Engineer: The target is a bacterial HicA family toxin from a type II toxin-antitoxin system.

Target sequence: MARLKPLPFREIKRRLELKGFVEASQRGSHVKFIRRSLTSIDTVVVPKKTEVPVGTLRSILSQAHIRPEDWDRLE

Starting nanobody, numbered sequentially along the chain: EVQLVESGGGLVQPGGSLTLSCAASGFTFSEYDMAWYRQAPGKKRELVAYILENGIIVYMKSVKGRFTISRDNAKNSVYLQMNSLRAEDTAVYYCAATDFLPRPKYWGQGTLVTVSS

Here is the predicted structure of the unmutated complex.
């Protein structure tokens, strides 16, 4: 079972982009990424931090519909 | 109290046009993404078009080039111009609003569009 670890914004952005997300807007220190799926749109908001904690990262993966094992392979 | 009220649905012939409107209240409209979804009988609700708070637009492939979403922040309204309508566009169309931060999505009650000869 994959275990999430805290990551900087730069690495989260890189991995989201590898999964087809694009940066679409920003409000303050929060950046919204979007990806069109077959019948919907995935939106995910990521804080611009040097260390995004695991709890927030878990929420990000849930919003992005990315399994933790698939996420870990993007390292 | 949040309200999203759709209007403009009706019966139209194939190849025809309709404009749907959605009037919003109870939240800061300019800060929300807005969208049109539709649900045909026996089918799951599906995205039609999405417009971000900053005006970026995404269309589903089945409607791109035929439908146009727009918003008017001064009137707290979002619109869907539907051209070249086809029988498969028959559905209840729902307006939806989503905050920038992940929050409960708000839904209208829907407006029926029927495309039939």
């Amino acid at each position: 079972m994959a275990r999430l670890k805290p990551l900087p914004f730069r690495e989260i952005k890189r991995r989201l982009e590898l999964k087809g997300f694009v940066e679409a807007s920003q409000r303050g220190s929060h950046v919204k990424f979007i990806r069109r799926s077959l019948t919907s749109i995935d939106t995910v908001v990521v804080p611009k931090k040097t260390e995004v904690p695991v709890g927030t990262l878990r929420s990000i993966l849930s919003q992005a519909h990315i399994r933790p094992e698939d996420w870990d392979r993007l390292e | 109290e949040v309200q999203l009220v759709e209007s403009g649905g009706g019966l139209v012939q194939p190849g025809g046009s309709l404009t749907l409107s959605c009037a919003a209240s109870g939240f800061t409209f300019s800060e929300y993404d807005m969208a049109w979804y539709r649900q045909a009988p026996g089918k799951k609700r599906e995205l039609v078009a999405y417009i971000l708070e900053n005006g970026i637009i995404v269309y589903m492939k089945s409607v791109k080039g035929r439908f146009t979403i727009s918003r008017d922040n001064a009137k707290n309204s979002v619109y869907l111009q539907m051209n070249s309508l086809r029988a498969e566009d028959t559905a209840v169309y729902y307006c939806a609003a989503t905050d920038f931060l992940p929050r409960p999505k708000y839904w209208g009650q829907g407006t029926l569009v029927t495309v039939s000869s």

Analyst: Every structure and binding outcome here comes from computation rather than from experimental measurement.

Engineer: What does T98F in the nanobody's CDR3 do?

Analyst: It comes out level with the starting design, so Thr98 stays. Neither threonine nor the much larger phenylalanine makes a steady contact with the target.

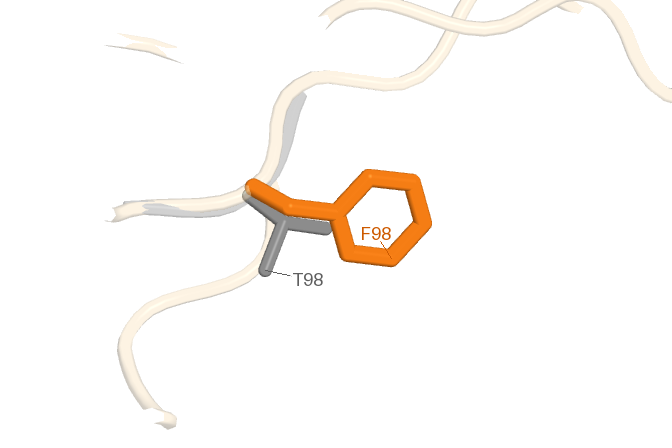
T98F, with the old side chain gray and the new one orange; target residues, blue in these close-ups, are too distant to appear here. Each close-up shows one of several predicted models, with close polar atoms joined by dashes; only those that persist from model to model count as bonds in the text.

Engineer: How about L52F in CDR2?

Analyst: That mutant is expected to be a much weaker binder and is dropped. Leu52 rests against the target's Ile34, whereas with phenylalanine the complex has no reliable predicted arrangement. The rigid ring may fit poorly where a branched leucine sits.

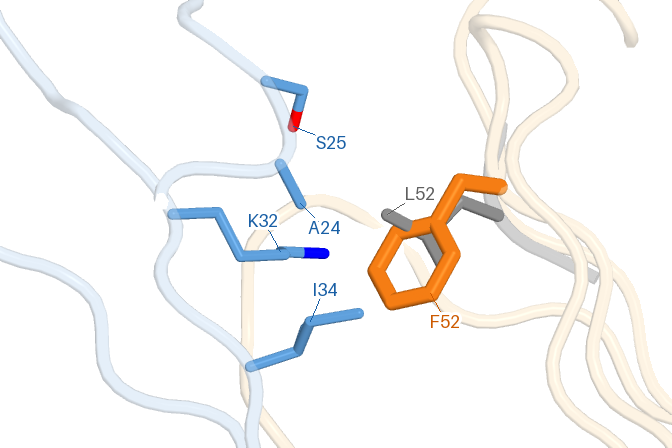
L52F beside the target's Ala24, Ser25, Lys32 and Ile34.

Engineer: And P102G in CDR3?

Analyst: It comes out ahead in the prediction and becomes the working design. Pro102 lies against the target's Val45 and Gln63, while glycine only grazes its Thr43, so the benefit probably arises elsewhere. The binder's Phe100 gains a backbone hydrogen bond to the target's Lys32, its Leu101 moves from the target's His30 to Val45, and its Lys61 meets the target's Arg36. Removing proline's backbone constraint may let the loop settle against the target's strands.

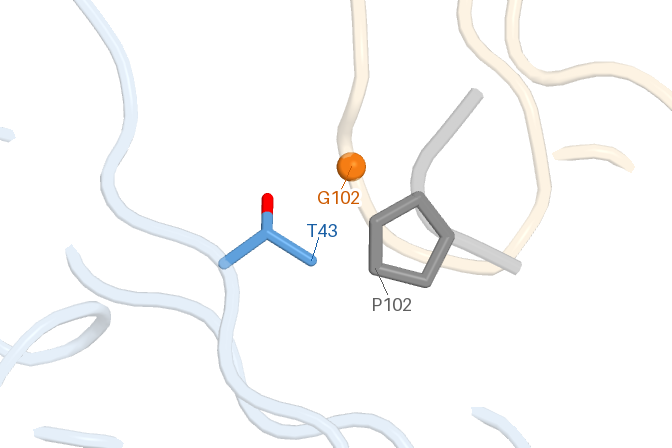
P102G near the target's Thr43, with the old binder laid onto the new pose.

Engineer: What does T98F do with Gly102 in place?

Analyst: This time the mutant is expected to be a stronger binder, and Phe98 is carried forward. Position 98 still has no lasting target contact, but the binder's framework Tyr37 gains a hydrogen bond to the target's Ser40. The effect seems indirect, perhaps through the shape of CDR3, and shows that a mutation's value can depend on its background.

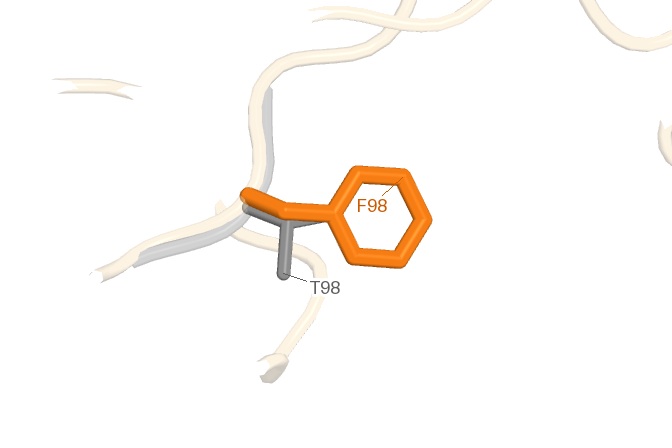
T98F, with no target residue near enough to draw.

Engineer: What about I56R/L101F, spanning CDR2 and CDR3?

Analyst: The prediction puts the pair ahead, and both join the working design. Arg56 keeps isoleucine's contact with the target's Ala24 and adds a hydrogen bond to the backbone of the neighboring Glu23. Phe101 sits against the target's Val45 as leucine does, offering a broader hydrophobic face. Either change could help, and this mutant cannot separate them.

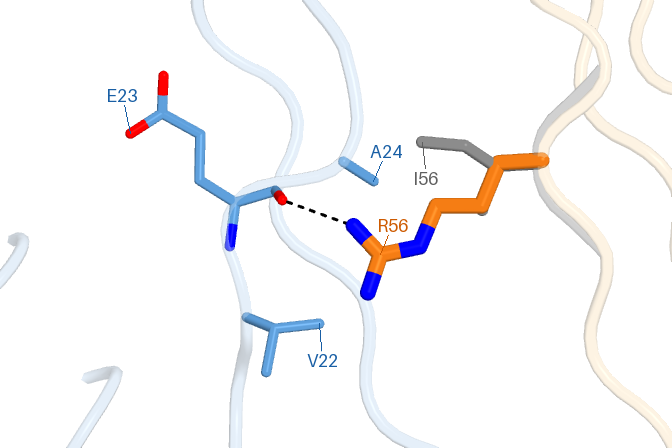
I56R beside the target's Val22, Glu23 and Ala24.

Engineer: How does G55D in CDR2 fare?

Analyst: Predicted binding is about the same, so Gly55 stays. Neither residue holds a contact with the target, leaving the added carboxylate without a partner there.

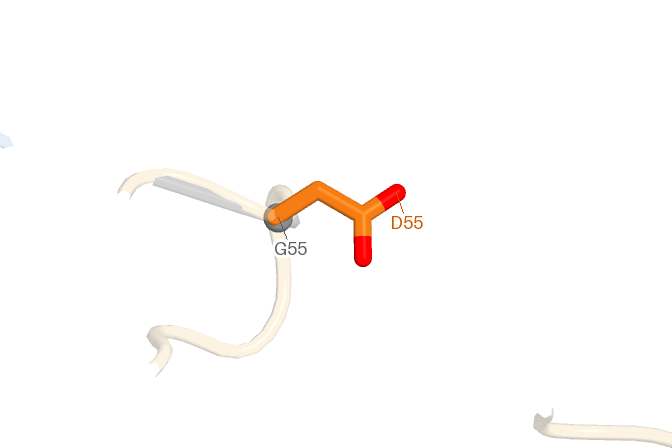
G55D, with no target residue close enough to show.

Engineer: And R103V in CDR3?

Analyst: It roughly ties with the working design and is not kept. Neither the long, charged arginine nor the small, hydrophobic valine steadily engages the target.

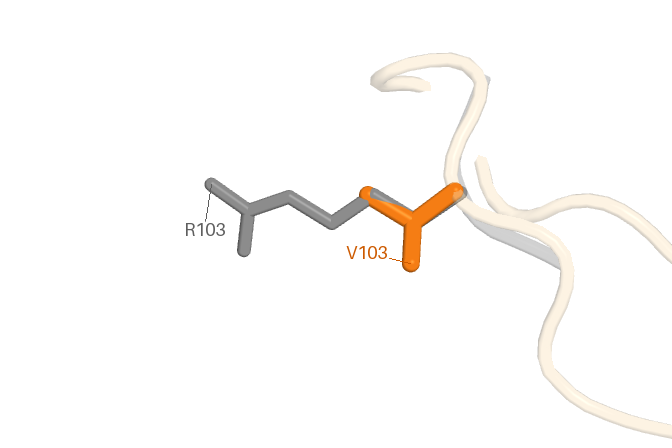
R103V, with no target residue within drawing range.

Engineer: What happens with L52F/V58G, both in CDR2?

Analyst: This mutant falls far behind in the prediction and is discarded. Leu52 by now rests on the target's Ala24, and phenylalanine reaches both that residue and Ile34. Val58 lies against the target's Arg36 and Ile41, whereas glycine hardly reaches Arg36. The binder's Leu47 picks up Ile41, but three polar links go: from the binder's Tyr37, Glu53 and Arg56 to the target's Ser40, Lys32 and Glu23, respectively. Adding bulk at one spot and removing it at another may shift the whole loop.

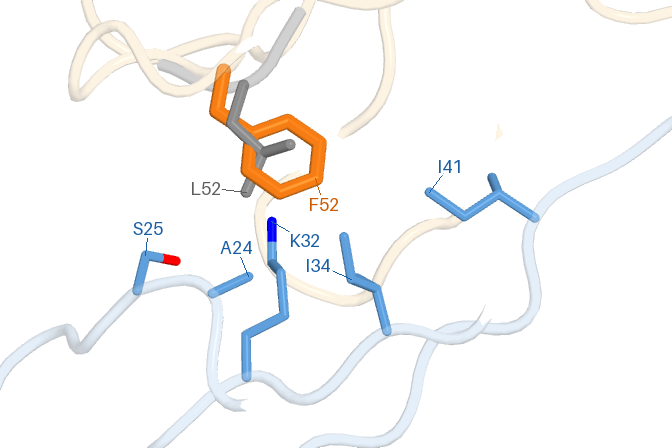
L52F among the target's Ala24, Ser25, Lys32, Ile34 and Ile41.

Engineer: What does Y32F do in CDR1?

Analyst: It makes little difference to the prediction, and Tyr32 remains. The ring has no stable contact with the target, with or without its hydroxyl.

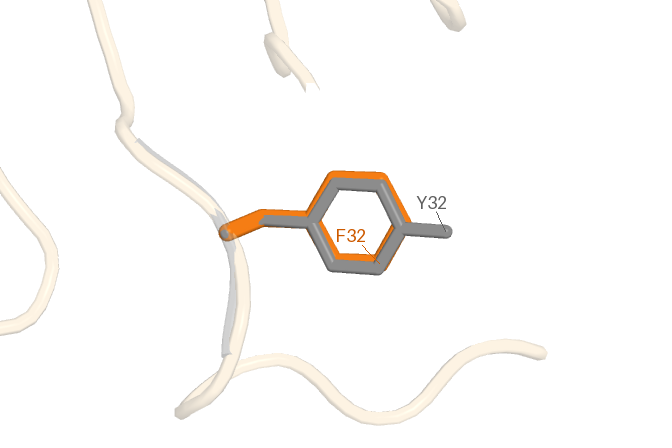
Y32F, with no target residue near enough to appear.

Engineer: How about R56F/F100G?

Analyst: Expect a much weaker binder, so neither is kept. The binder's Phe100 nestles among the target's Gln26, Arg27, His30, Lys32 and Val45 and makes a backbone hydrogen bond to Lys32. Glycine gives this up and only brushes the target's Thr43. Phe56 touches the target's Ala24 and Ile34 but loses the bond to its Glu23. The binder's Gly102 gains a backbone bond to Thr43, while its Glu31 loses one to Arg27 and its Met60 leaves the target's Thr39. The missing ring at 100 is the likelier cause, though it is not isolated.

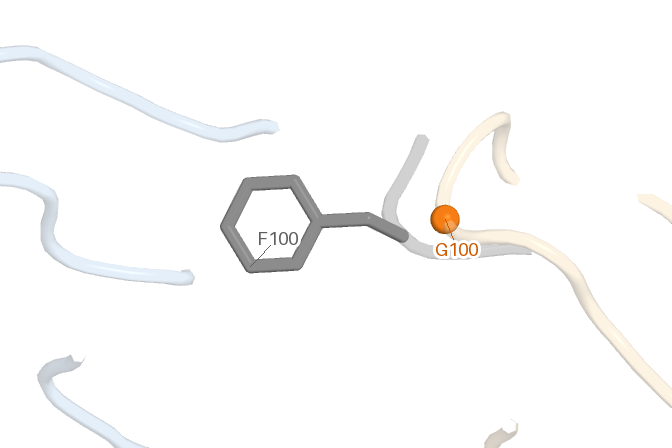
F100G, with the old binder laid onto the new pose and no target residue close enough to draw.

Engineer: And D33E in CDR1?

Analyst: It comes out far behind in the prediction, so Asp33 stays. Both acids form a salt bridge with the target's Lys32, and glutamate also leans against that lysine, so the contacts do not explain the drop. Possibly the extra methylene is hard to accommodate at a spacing that suits aspartate.

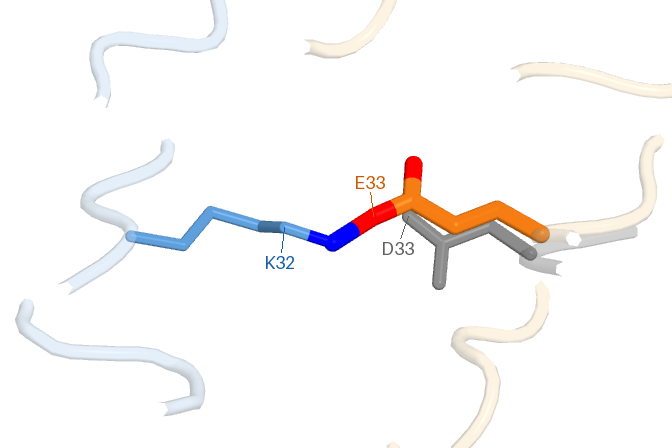
D33E beside the target's Lys32.

Engineer: What about G55D/R56L?

Analyst: The pair is predicted to be on a par with the working design, which stays unchanged. Asp55 again finds no target partner. Leu56 keeps the contact with the target's Ala24 and loses the bond to its Glu23 backbone, suggesting that this bond is dispensable.

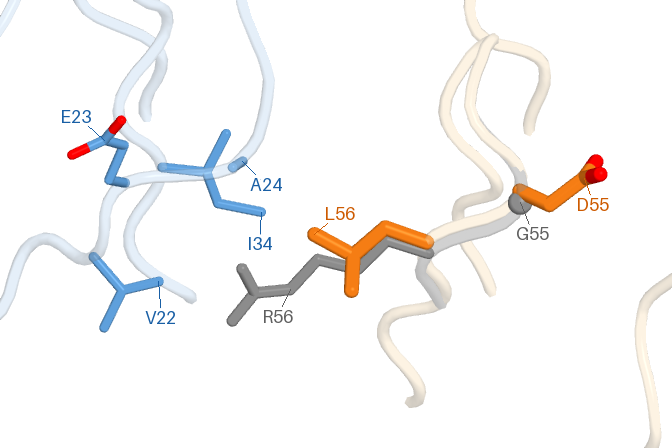
G55D/R56L near the target's Val22, Glu23, Ala24 and Ile34.

Engineer: How does Y50V/F101S turn out?

Analyst: It is expected to be a weaker binder and is set aside. The binder's Tyr50, in CDR2, covers the target's Ile41, which valine scarcely reaches. Likewise, Phe101 rests on the target's Val45, while serine only skims that residue and the nearby Thr43 and Gln63. Ile41 also trades the binder's Val58 for its Leu47. Both mutations take a ring off a hydrophobic target residue, so either or both could be responsible.

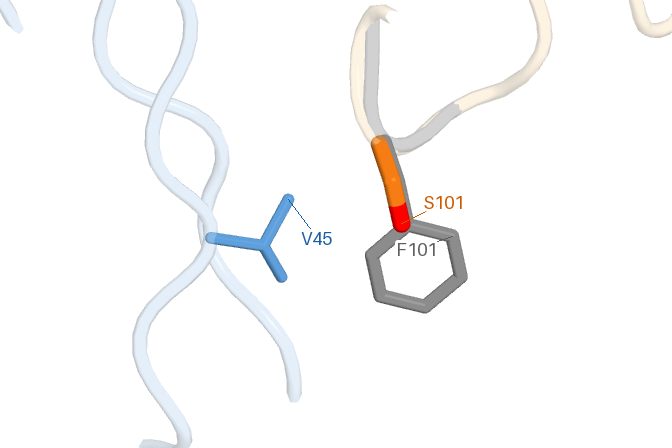
F101S beside the target's Val45.

Engineer: And F100A/F101Y?

Analyst: The prediction places it far behind, and both phenylalanines stay. Ala100 has only glancing contact with the target's Arg27, Lys32 and Val45, and the backbone bond to Lys32 is gone. Tyr101 still lies on Val45, and the binder's Glu53 gains a hydrogen bond to the target's Ser25. Since position 101 keeps its contact, suspicion again falls on 100, where a methyl group cannot fill the space of a ring.

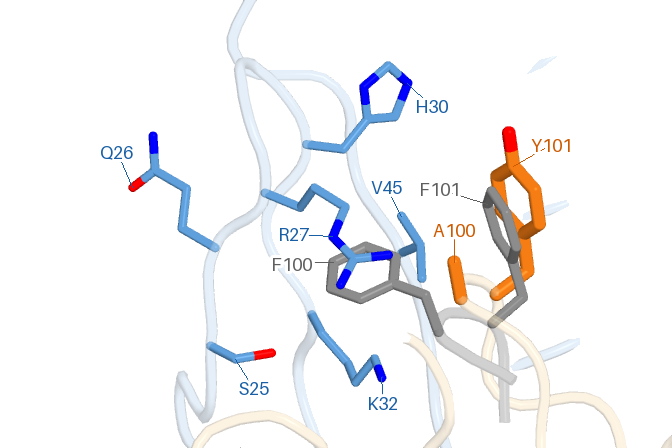
F100A/F101Y among the target's Ser25, Gln26, Arg27, His30, Lys32 and Val45.

Engineer: What does R56M do alone?

Analyst: It comes out about even, so Arg56 is retained. Methionine lies along the target's Ala24 and Ile34 without bonding to its Glu23. Together with the leucine result, this suggests that position 56 needs no positive charge.

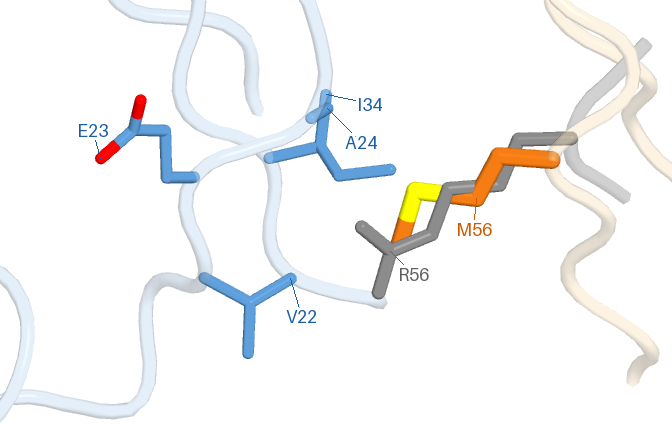
R56M near the target's Val22, Glu23, Ala24 and Ile34.

Engineer: How about V58L/Y59D in CDR2?

Analyst: That pair comes out behind in the prediction and is not adopted. Leu58 contacts the target's Ile34 in place of its Arg36 and Ile41. Asp59 preserves tyrosine's backbone hydrogen bond to Arg36. Elsewhere, the binder's Leu52 gains Ile34, its Glu53 bonds to the target's Ser25, and its Lys61 no longer sits near the like-charged Arg36. However, the binder's Tyr37 loses its bond to the target's Ser40, and its Arg56 comes off the target's Ala24. The longer leucine may displace the interface, but losing the tyrosine ring could also matter.

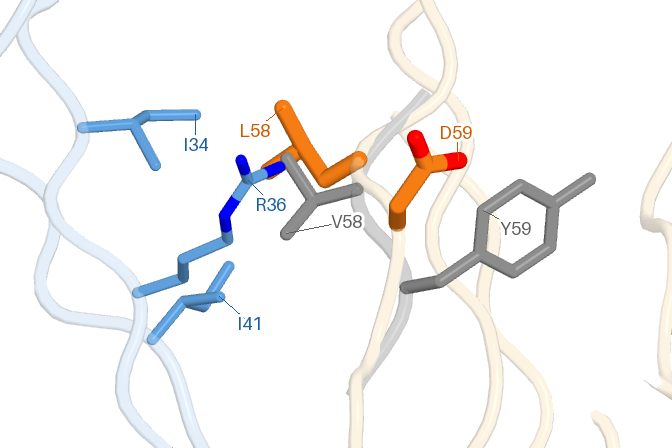
V58L/Y59D beside the target's Ile34, Arg36 and Ile41.

Engineer: What about L52F alone on the current working design?

Analyst: It is expected to be a far weaker binder, so Leu52 stays. Leucine touches the target's Ala24, and phenylalanine adds its Lys32 and Ile34. Despite that wider reach, every mutant containing Phe52 falls far behind, which suggests that the ring crowds this site.

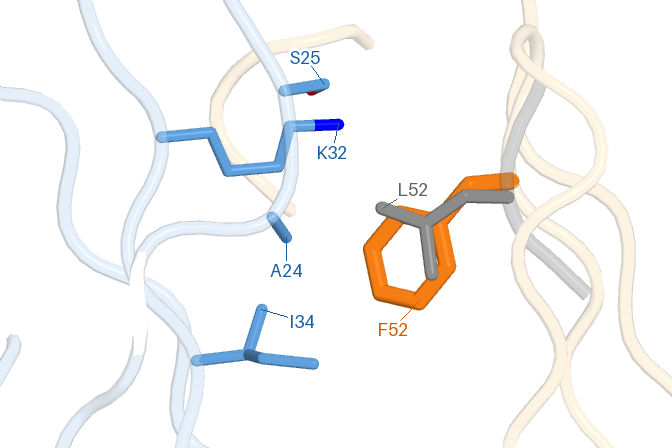
L52F among the target's Ala24, Ser25, Lys32 and Ile34.

Engineer: Which design is best overall?

Analyst: The one carrying I56R/T98F/L101F/P102G. It is expected to be a much stronger binder than the starting nanobody, and its interface is predicted with confidence.

Final sequence: EVQLVESGGGLVQPGGSLTLSCAASGFTFSEYDMAWYRQAPGKKRELVAYILENGRIVYMKSVKGRFTISRDNAKNSVYLQMNSLRAEDTAVYYCAAFDFFGRPKYWGQGTLVTVSS

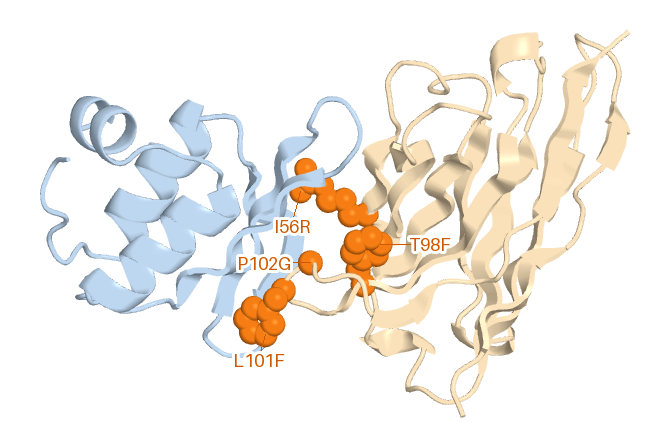
The whole final complex, with the target pale blue, the binder pale orange and the side chains that differ from the start as orange spheres.

Engineer: So what does this target want from a binder?

Analyst: In CDR3, the predictions favor a large aromatic at 100, set among the target's Gln26, Arg27, His30, Lys32 and Val45, and a sizable hydrophobic residue at 101 over Val45. They prefer glycine to proline at 102 and, with that glycine present, phenylalanine at 98.

The target's Lys32 pairs with the binder's Asp33 and Glu53, and the shorter acid is strongly favored at 33. In CDR2, the predictions favor Tyr50 over the target's Ile41, leucine at 52 by its Ala24, and compact valine at 58 against its Arg36 and Ile41. The binder's framework also takes part, with Tyr37, Leu47 and Met60 holding the target's loop from Leu38 to Ser40.

Binder position 56 accepts arginine, leucine or methionine, and the mutations tried at 32, 55 and 103 change little. The predictions argue against phenylalanine at 52 and glutamate at 33. On the less direct evidence of paired mutations, they also discourage shrinking 100, putting small residues at 50 and 101, or resizing 58.